The target is a bacterial DUF3052 domain-containing protein, or possibly one domain of it: MDPLIKKLNYKEQKLVAILGAPESFDPVVTTWRELADVDTHLKEDTRYDFLIAFARTAADIKQYASQLEGRLAEDAVFWIAYPKKSSKKYDSDISRDTGWQPIGELGMEGVRQVAIDEDWSALRFRSAKHIKSMKRDSRMALSKEGRKRTEKK

The starting design was a 68-residue minibinder: GPPPLVELSYADLRALFEAFIERQARLGKIKSFRQMLKDLQAEFGVDTSGLADDPEMAAEVEAARRAQ

Here is the predicted structure of the unmutated complex.
């Protein structure tokens, strides 16, 4: 399997959505079509088990969040690719820390960052129900909660 | 069997790892990026796969290692 396709957590999904990809990604799409059917636009009445969307701006992320409501299968592999700060081709208001609120409003959180190439990074998102909160992690919060319970009479 | 690893958000995992790097730097114990991830996982029981291919975190570990 192509190392980048494997790096993006592709397994055996039969249908993949690849939205808004730059021309530099075309060789990867060609290779991916040997493994799965690839949609480059969302099809009517279709839920996707694997989806990667290329956002150039935070406004693109907001538009994707709206378009993707109800379009991802349960625990689908979901990536948003965005320009690196070092990219000479793309000027973007997205960073690993900024632009993600619309995805958060879908109940999803980032779980993994990878480099795609010299111009693009990608952040994988999952439903928050699969992810432990550090605020509520028993190993970090239990010492505080334990002290509070101990002080209670 | 050992308890299952806890998956954190990328933001939380990164924050934990940065604190770990800072602590290990003070102790003179900065190792390779891969070994630092293994040590983090062993100490905190967290899944570190979210950082494994993160070039920015790898660069931070390398910078700390060279400063040691």
């Amino acid at each position: 399997m192509d190392p980048l396709i494997k790096k993006l957590n592709y397994k055996e999904q039969k249908l993949v959505a690849i939205l808004g990809a730059p021309e530099s990604f075309d060789p990867v799409v060609t290779t991916w079509r040997e493994l799965a059917d690839v949609d480059t636009h969302l099809k009517e009445d279709t839920r996707y088990d694997f989806l990667i969307a290329f956002a150039r701006t935070a406004a693109d992320i907001k538009q994707y969040a709206s378009q993707l409501e109800g379009r991802l299968a349960e625990d689908a592999v979901f990536w948003i690719a965005y320009p690196k700060k070092s990219s000479k081709k793309y000027d973007s208001d997205i960073s690993r820390d900024t632009g993600w609120q619309p995805i958060g409003e879908l109940g999803m959180e980032g779980v993994r960052q990878v480099a795609i190439d010299e111009d693009w990074s990608a952040l994988r998102f999952r439903s928050a129900k699969h992810i432990k909160s550090m605020k509520r992690d028993s190993r970090m919060a239990l010492s505080k909660e334990g002290r509070k319970r101990t002080e209670k009479k | 069997g050992p308890p299952p690893l806890v998956e954190l958000s990328y933001a939380d995992l990164r924050a934990l790892f940065e604190a770990f790097i800072e602590r290990q730097a003070r102790l003179g114990k900065i190792k390779s990026f891969r070994q630092m991830l293994k040590d983090l996982q062993a100490e905190f029981g967290v899944d570190t796969s979210g950082l494994a291919d993160d070039p920015e975190m790898a660069a931070e570990v390398e910078a700390a290692r060279r400063a040691q």

The site took in the target's strand residues E109 to A115 and R126, the loop residues R96 and I131 to M134, and nearby helical positions such as R139, M140 and L142. It mixed positive charges with greasy side chains and exposed backbone. All structures and binding outcomes here are computed predictions, and none comes from an experiment.

At the start, the binder's V6, E7 and L8 lay along the target's K132 and M134. Binder Y10, in helix 1, made a backbone hydrogen bond with target G110, while E56 and E60, in helix 3, formed salt bridges with target R96. Each trial applied its swaps to the running best, initially this design.

Trial 1 applied L16Y+E56D, and predicted binding stayed about flat. In helix 1, binder L16 had no regular partner, whereas tyrosine reached target M134. The shorter D56 kept the glutamate's salt bridge to target R96 and hydrogen bond to Q113, suggesting that either acid could serve. Elsewhere, the binder's backbone gained a hydrogen bond from S49 to target R112 and lost one from F44 to R139. Neither swap was kept.

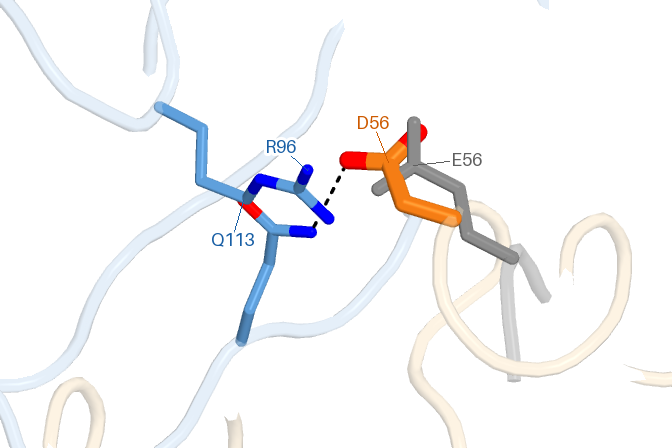
E56D beside target R96 and Q113, with the old side chain in gray, the new one in orange and target residues in blue. In every panel, a dashed line is a polar contact in that particular model; only those that persist from model to model count as bonds in the text.

Trial 2 made the swap F33H, which strengthened the predicted association relative to the running best. Neither phenylalanine nor the smaller, more polar histidine made lasting contact with the target from this helix 2 position, so the contacts do not explain the gain. F33H was carried forward.

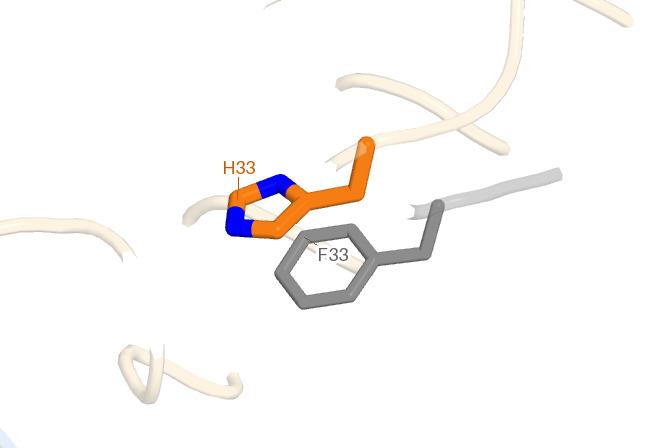
F33H, with no target residue near enough to be drawn.

In trial 3, the L8I+L16Y variant, the binder's predicted hold was much weaker. Binder L8, in the opening loop, had grazed target I131, K132 and M134, and L16 now rested against target M140. The variant could not be placed reliably, leaving no new contacts to read. Branching near the backbone at 8 or extra bulk at 16 might have spoiled the fit. Both swaps were dropped.

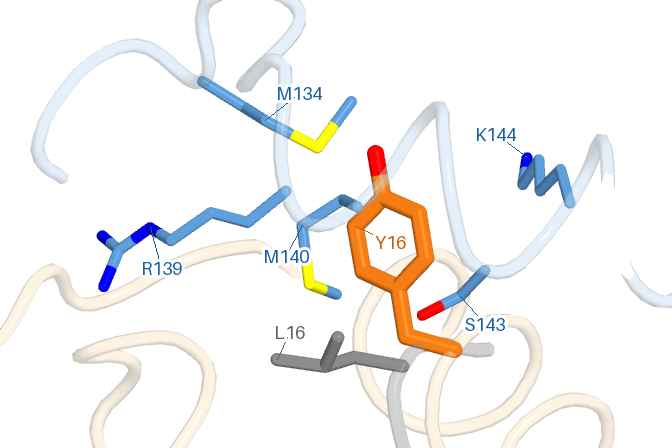
L16Y with target M134, R139, M140, S143 and K144.

The takeaway for trial 4, A52E+E60I, was that predicted binding improved greatly. Binder loop position 52 stayed clear of the target, and isoleucine at 60 gave up the salt bridge to target R96. Meanwhile, binder E7 gained contact with target V111 and R126 and a salt bridge to R112, as binder S9 left target E109 and Y10 eased away from G110 and L123. The benefit may have come from this reseating, though neither swap could be credited alone. Both joined the running best.

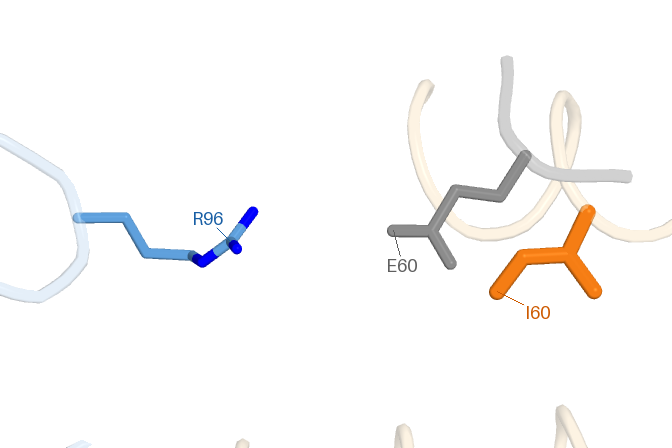
E60I beside target R96.

When trial 5 applied D12E, predicted binding went down sharply. Both acids at this helix 1 position lay against target M134. Binder L16 and F20 gained contact with target L142, and V46 with M140, while E7 lost its close fit against R126. The extra methylene may have nudged the binder out of its seat, but the contacts do not clearly explain so large a loss. D12 stayed.

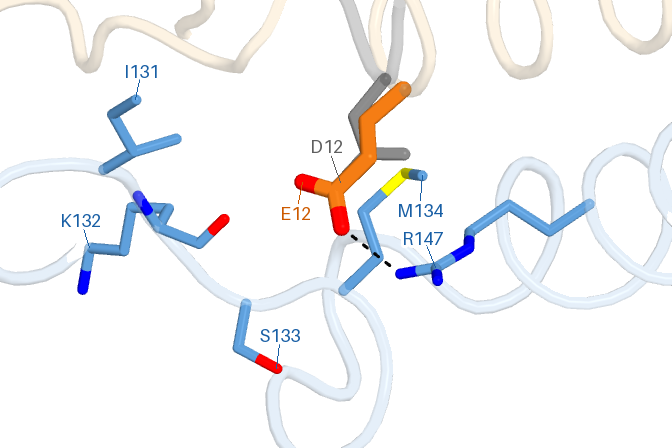
D12E with target I131, K132, S133, M134 and R147.

Trial 6, E7M+L13E, greatly weakened the modelled association. Binder E7 had lain against target V111 and R126, formed salt bridges with R112 and R126, and bonded backbone to backbone with K132. Binder L13, in helix 1, had only brushed target V111 and R112. No dependable arrangement emerged for the variant. Methionine removed a charge and glutamate put one in a greasy position, and either could have been costly. The pair was rejected.

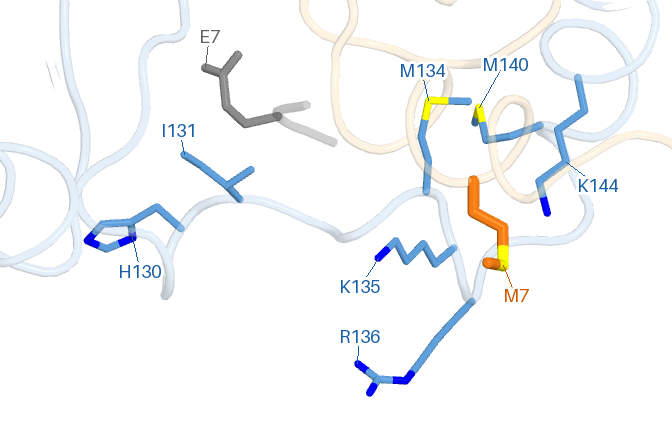
E7M, overlaid on the earlier design's pose, with target H130, I131, M134, K135, R136, M140 and K144.

In trial 7, the E7A+L8A variant, the computed hold was again far weaker, and the binder's placement was uncertain. Alanines could supply neither binder E7's reach to the target arginines nor L8's greasy contact with target M134. Trimming both probably left this loop too little surface to settle on the target. The running best was unchanged.

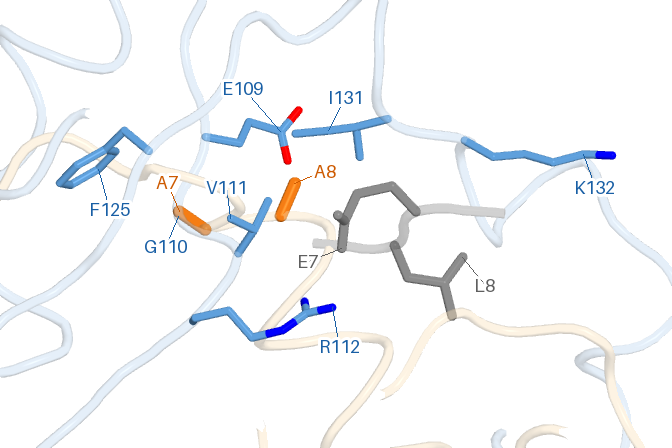
E7A+L8A, overlaid on the earlier design's pose, with target E109, G110, V111, R112, F125, I131 and K132.

For trial 8, L13A+R34E, the takeaway was a steep deterioration in predicted binding, with no trustworthy complex. Binder L13 had only light contact with target V111 and R112, and R34, in helix 2, had no regular contact. Losing a leucine or reversing a charge might have disturbed the binder's own fold, but the interface contacts leave the result unexplained. Neither swap was retained.

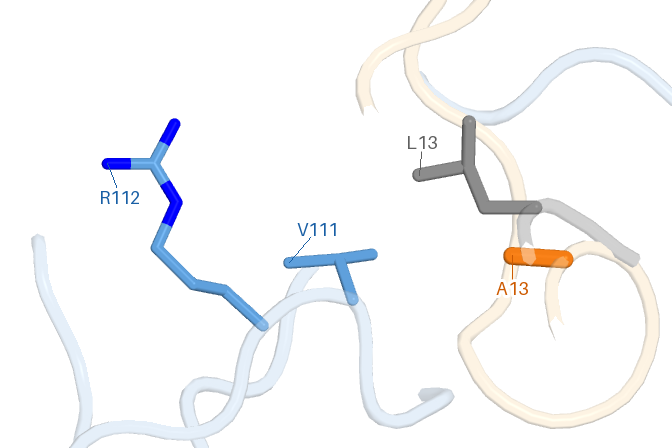
L13A beside target V111 and R112.

With V6A+S49V applied in trial 9, predicted binding fell a long way. Both binder positions sat in loops: V6 leaned on target K132, and the backbone of S49 hydrogen-bonded to target R112. The variant found no convincing position. Alanine offered less surface to the lysine's hydrocarbon stem, and branched valine may have bent the other loop unfavorably. Both were discarded.

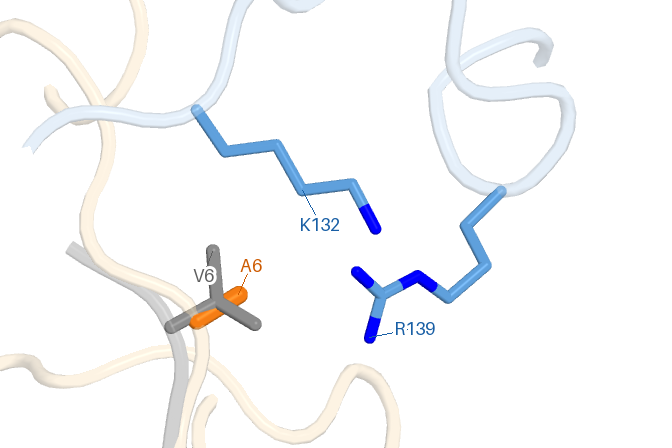
V6A, overlaid on the earlier design's pose, with target K132 and R139.

Relative to the running best, trial 10's L8P+F44Y weakened the predicted association severely. Proline still touched target M134, and tyrosine, in helix 2, still touched L142, but the backbone hydrogen bond from binder 44 to target R139 vanished. The binder moved on the target, losing E7's close fit against target R126 and D47's salt bridge to R112. Proline's rigid ring or tyrosine's added hydroxyl could have forced the move. Neither was kept.

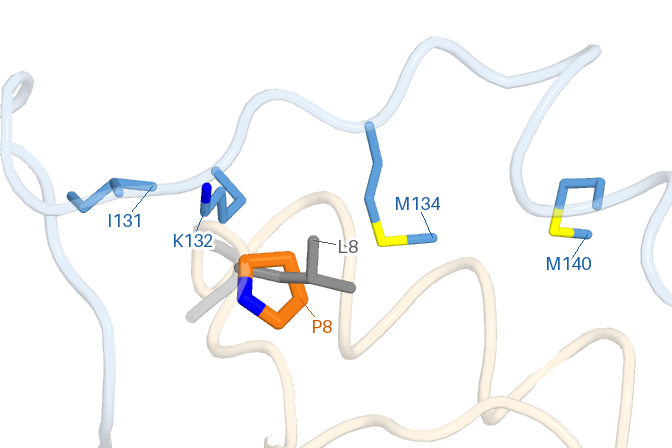
L8P with target I131, K132, M134 and M140.

In trial 11, the E7Y+R23E variant, the predicted hold was essentially unchanged. Tyrosine lost both of binder E7's salt bridges, yet lay against target V111, R112 and R126 and preserved the backbone bond with K132. In helix 1, position 23 lost a faint contact with target L142, and binder P55 gained one with V114. Aromatic rings can lie favorably against arginine, which may have offset the missing charge. The running best stood.

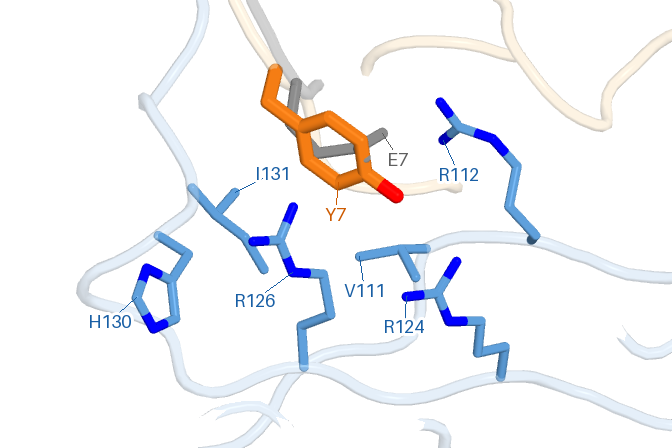
E7Y with target V111, R112, R124, R126, H130 and I131.

Trial 12 was I21R+P55D, and the takeaway was much poorer predicted binding. Binder position 21, in helix 1, remained off the target. In helix 3, P55 had skimmed target A115, whereas aspartate pressed against it and formed a salt bridge with K84. Binder Y10, R14 and G50 also gained contacts, but E7 and D47 lost their bonds to target R112. The new contacts apparently could not offset that loss or a possible cost to the fold. The swaps were dropped.

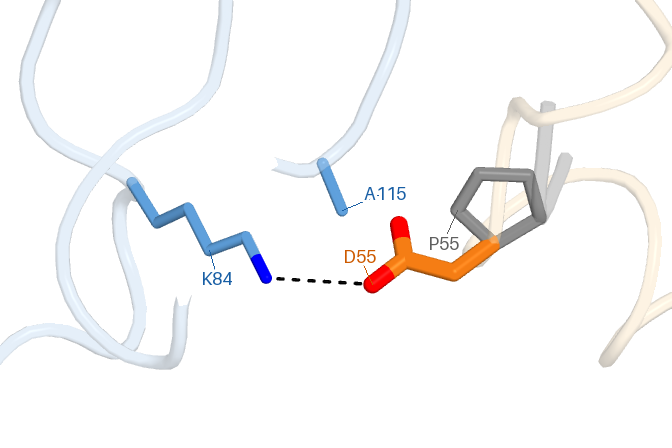
P55D beside target K84 and A115.

Applying E7P+L8S in trial 13 sent predicted binding far down, and no credible complex was modelled. Proline lacks both an amide hydrogen and a charge, so it could have disrupted binder position 7's backbone pairing with target K132 as well as its arginine contacts. Small, polar serine was probably a poor substitute for L8 against target M134. Both were rejected.

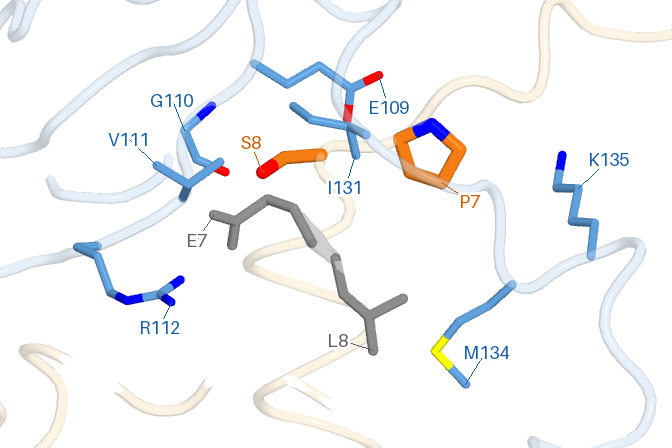
E7P+L8S, overlaid on the earlier design's pose, with target E109, G110, V111, R112, I131, M134 and K135.

Trial 14, L16Y alone, weakened the predicted association. Tyrosine kept binder L16's contact with target M140, added contact with M134 and hydrogen-bonded to that residue's backbone, but the binder shifted. The larger ring may have fitted only at the expense of the existing arrangement. Its apparent tolerance in trial 1 came alongside E56D, in a design where L16 had no regular partner. Leucine stayed.

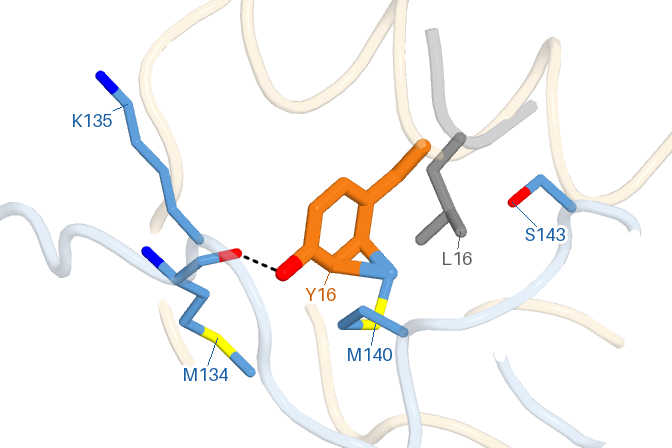
L16Y with target M134, K135, M140 and S143.

In trial 15, the L8P+P55R variant, the modelled hold was far weaker and the placement unreliable. The swaps replaced binder L8, against target M134, and P55, at the edge of target A115. Proline may have distorted the opening loop, while arginine brought bulk and positive charge toward an already basic site. Their effects could not be separated, and neither was kept.

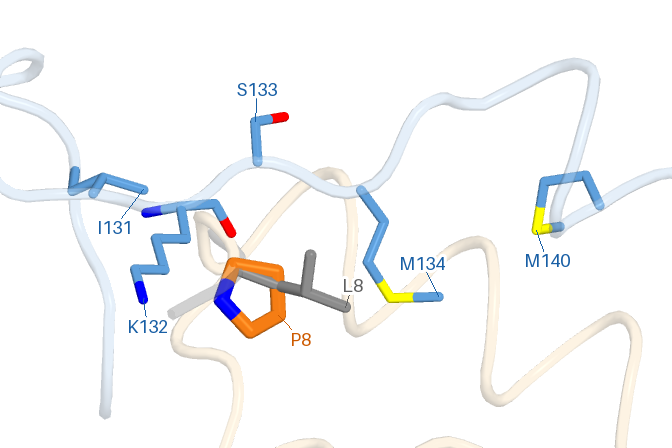
L8P with target I131, K132, S133, M134 and M140.

The takeaway for trial 16, R14W+D54Y, was a large drop in predicted binding. Binder R14, in helix 1, had sat near the like charge of target R96, and loop residue D54 had rested against target Q113. Although tryptophan removed a possible repulsion, the variant had no well-defined position. The bulky rings may have crowded this part of the interface. The running best remained.

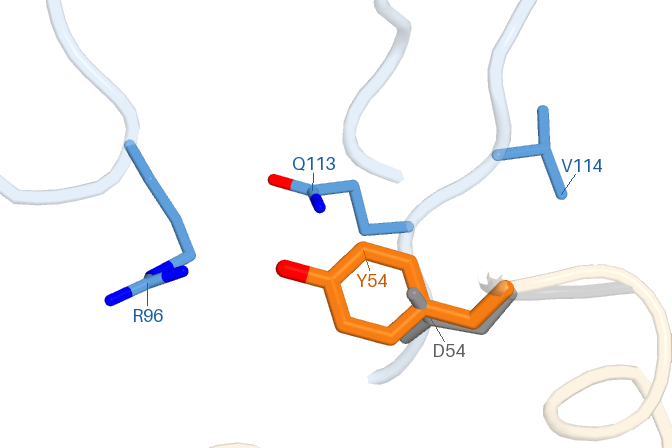
D54Y, overlaid on the earlier design's pose, with target R96, Q113 and V114.

When E56R was applied in trial 17, predicted binding plunged, and the binder could not be placed with confidence. Binder E56 had formed a salt bridge with target R96 and a hydrogen bond to Q113. Arginine presumably turned that attraction into repulsion, which fits the apparent tolerance of aspartate in trial 1. E56 was retained.

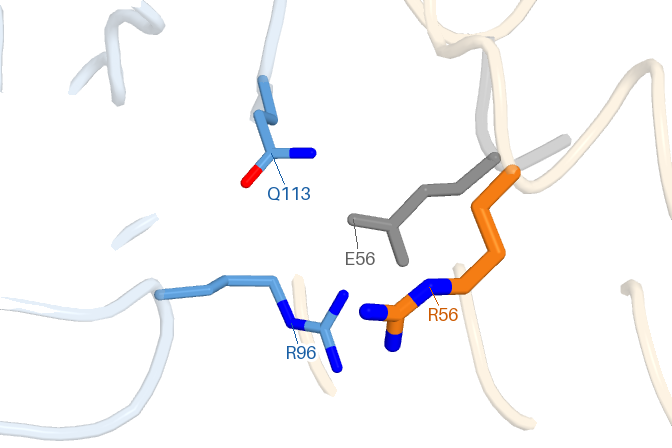
E56R, overlaid on the earlier design's pose, with target R96 and Q113.

Relative to the running best, trial 18's P3A+D47E strengthened the predicted association. Binder position 3, in the opening loop, had no regular target contact before or after. At loop position 47, glutamate kept the backbone hydrogen bond to target R112 but lost aspartate's salt bridge. That bridge therefore seemed dispensable, though the contacts do not account for the gain. Both swaps were carried forward.

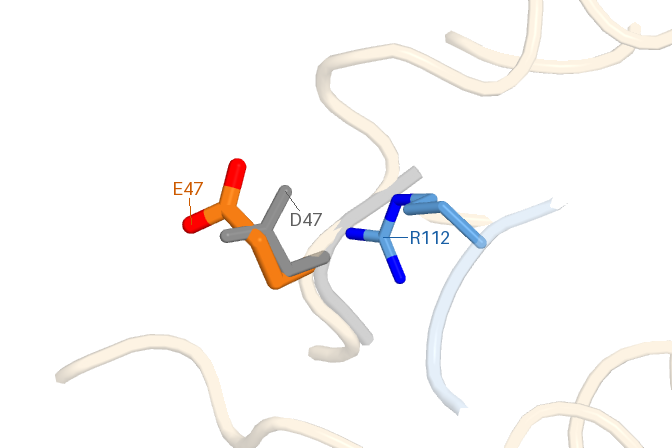
D47E beside target R112.

The overall best design carried P3A+F33H+D47E+A52E+E60I. It was predicted to bind far better than the start, with a confidently modelled interface: GPAPLVELSYADLRALFEAFIERQARLGKIKSHRQMLKDLQAEFGVETSGLEDDPEMAAIVEAARRAQ

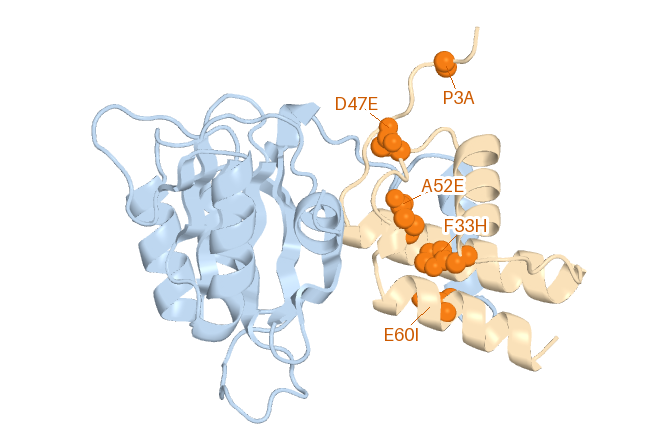
The whole final complex, with the target in pale blue, the binder in pale orange and side chains that differ from the start as orange spheres.

The predictions favor a binder that engages the target's strand and neighboring loop through both backbone and side chains. Binder position 7 paired with the backbone of target K132 and covered V111 and R126; glutamate suited it, and tyrosine appeared tolerated. Binder Y10 bonded to the backbone of target G110 and lay across R96 and V111 to Q113, though it was never varied. The binder's backbone at 47 and 49 held target R112. Position 56 called for an acid facing target R96, while the acid at 60 was expendable.

On the greasy side, the predictions favor keeping binder V6 against target K132, L8 against M134, L16 against M140 and F44 against L142, although only L16 among these was changed alone. The clearest things to avoid were arginine at 56, glutamate in place of D12 and tyrosine at 16. Every variant that replaced L8, L13 or P55 also fared poorly, always with a second swap present. Added contacts did not reliably improve predicted binding, and the gains came with swaps at the margins of the interface or away from it that left its central contacts in place.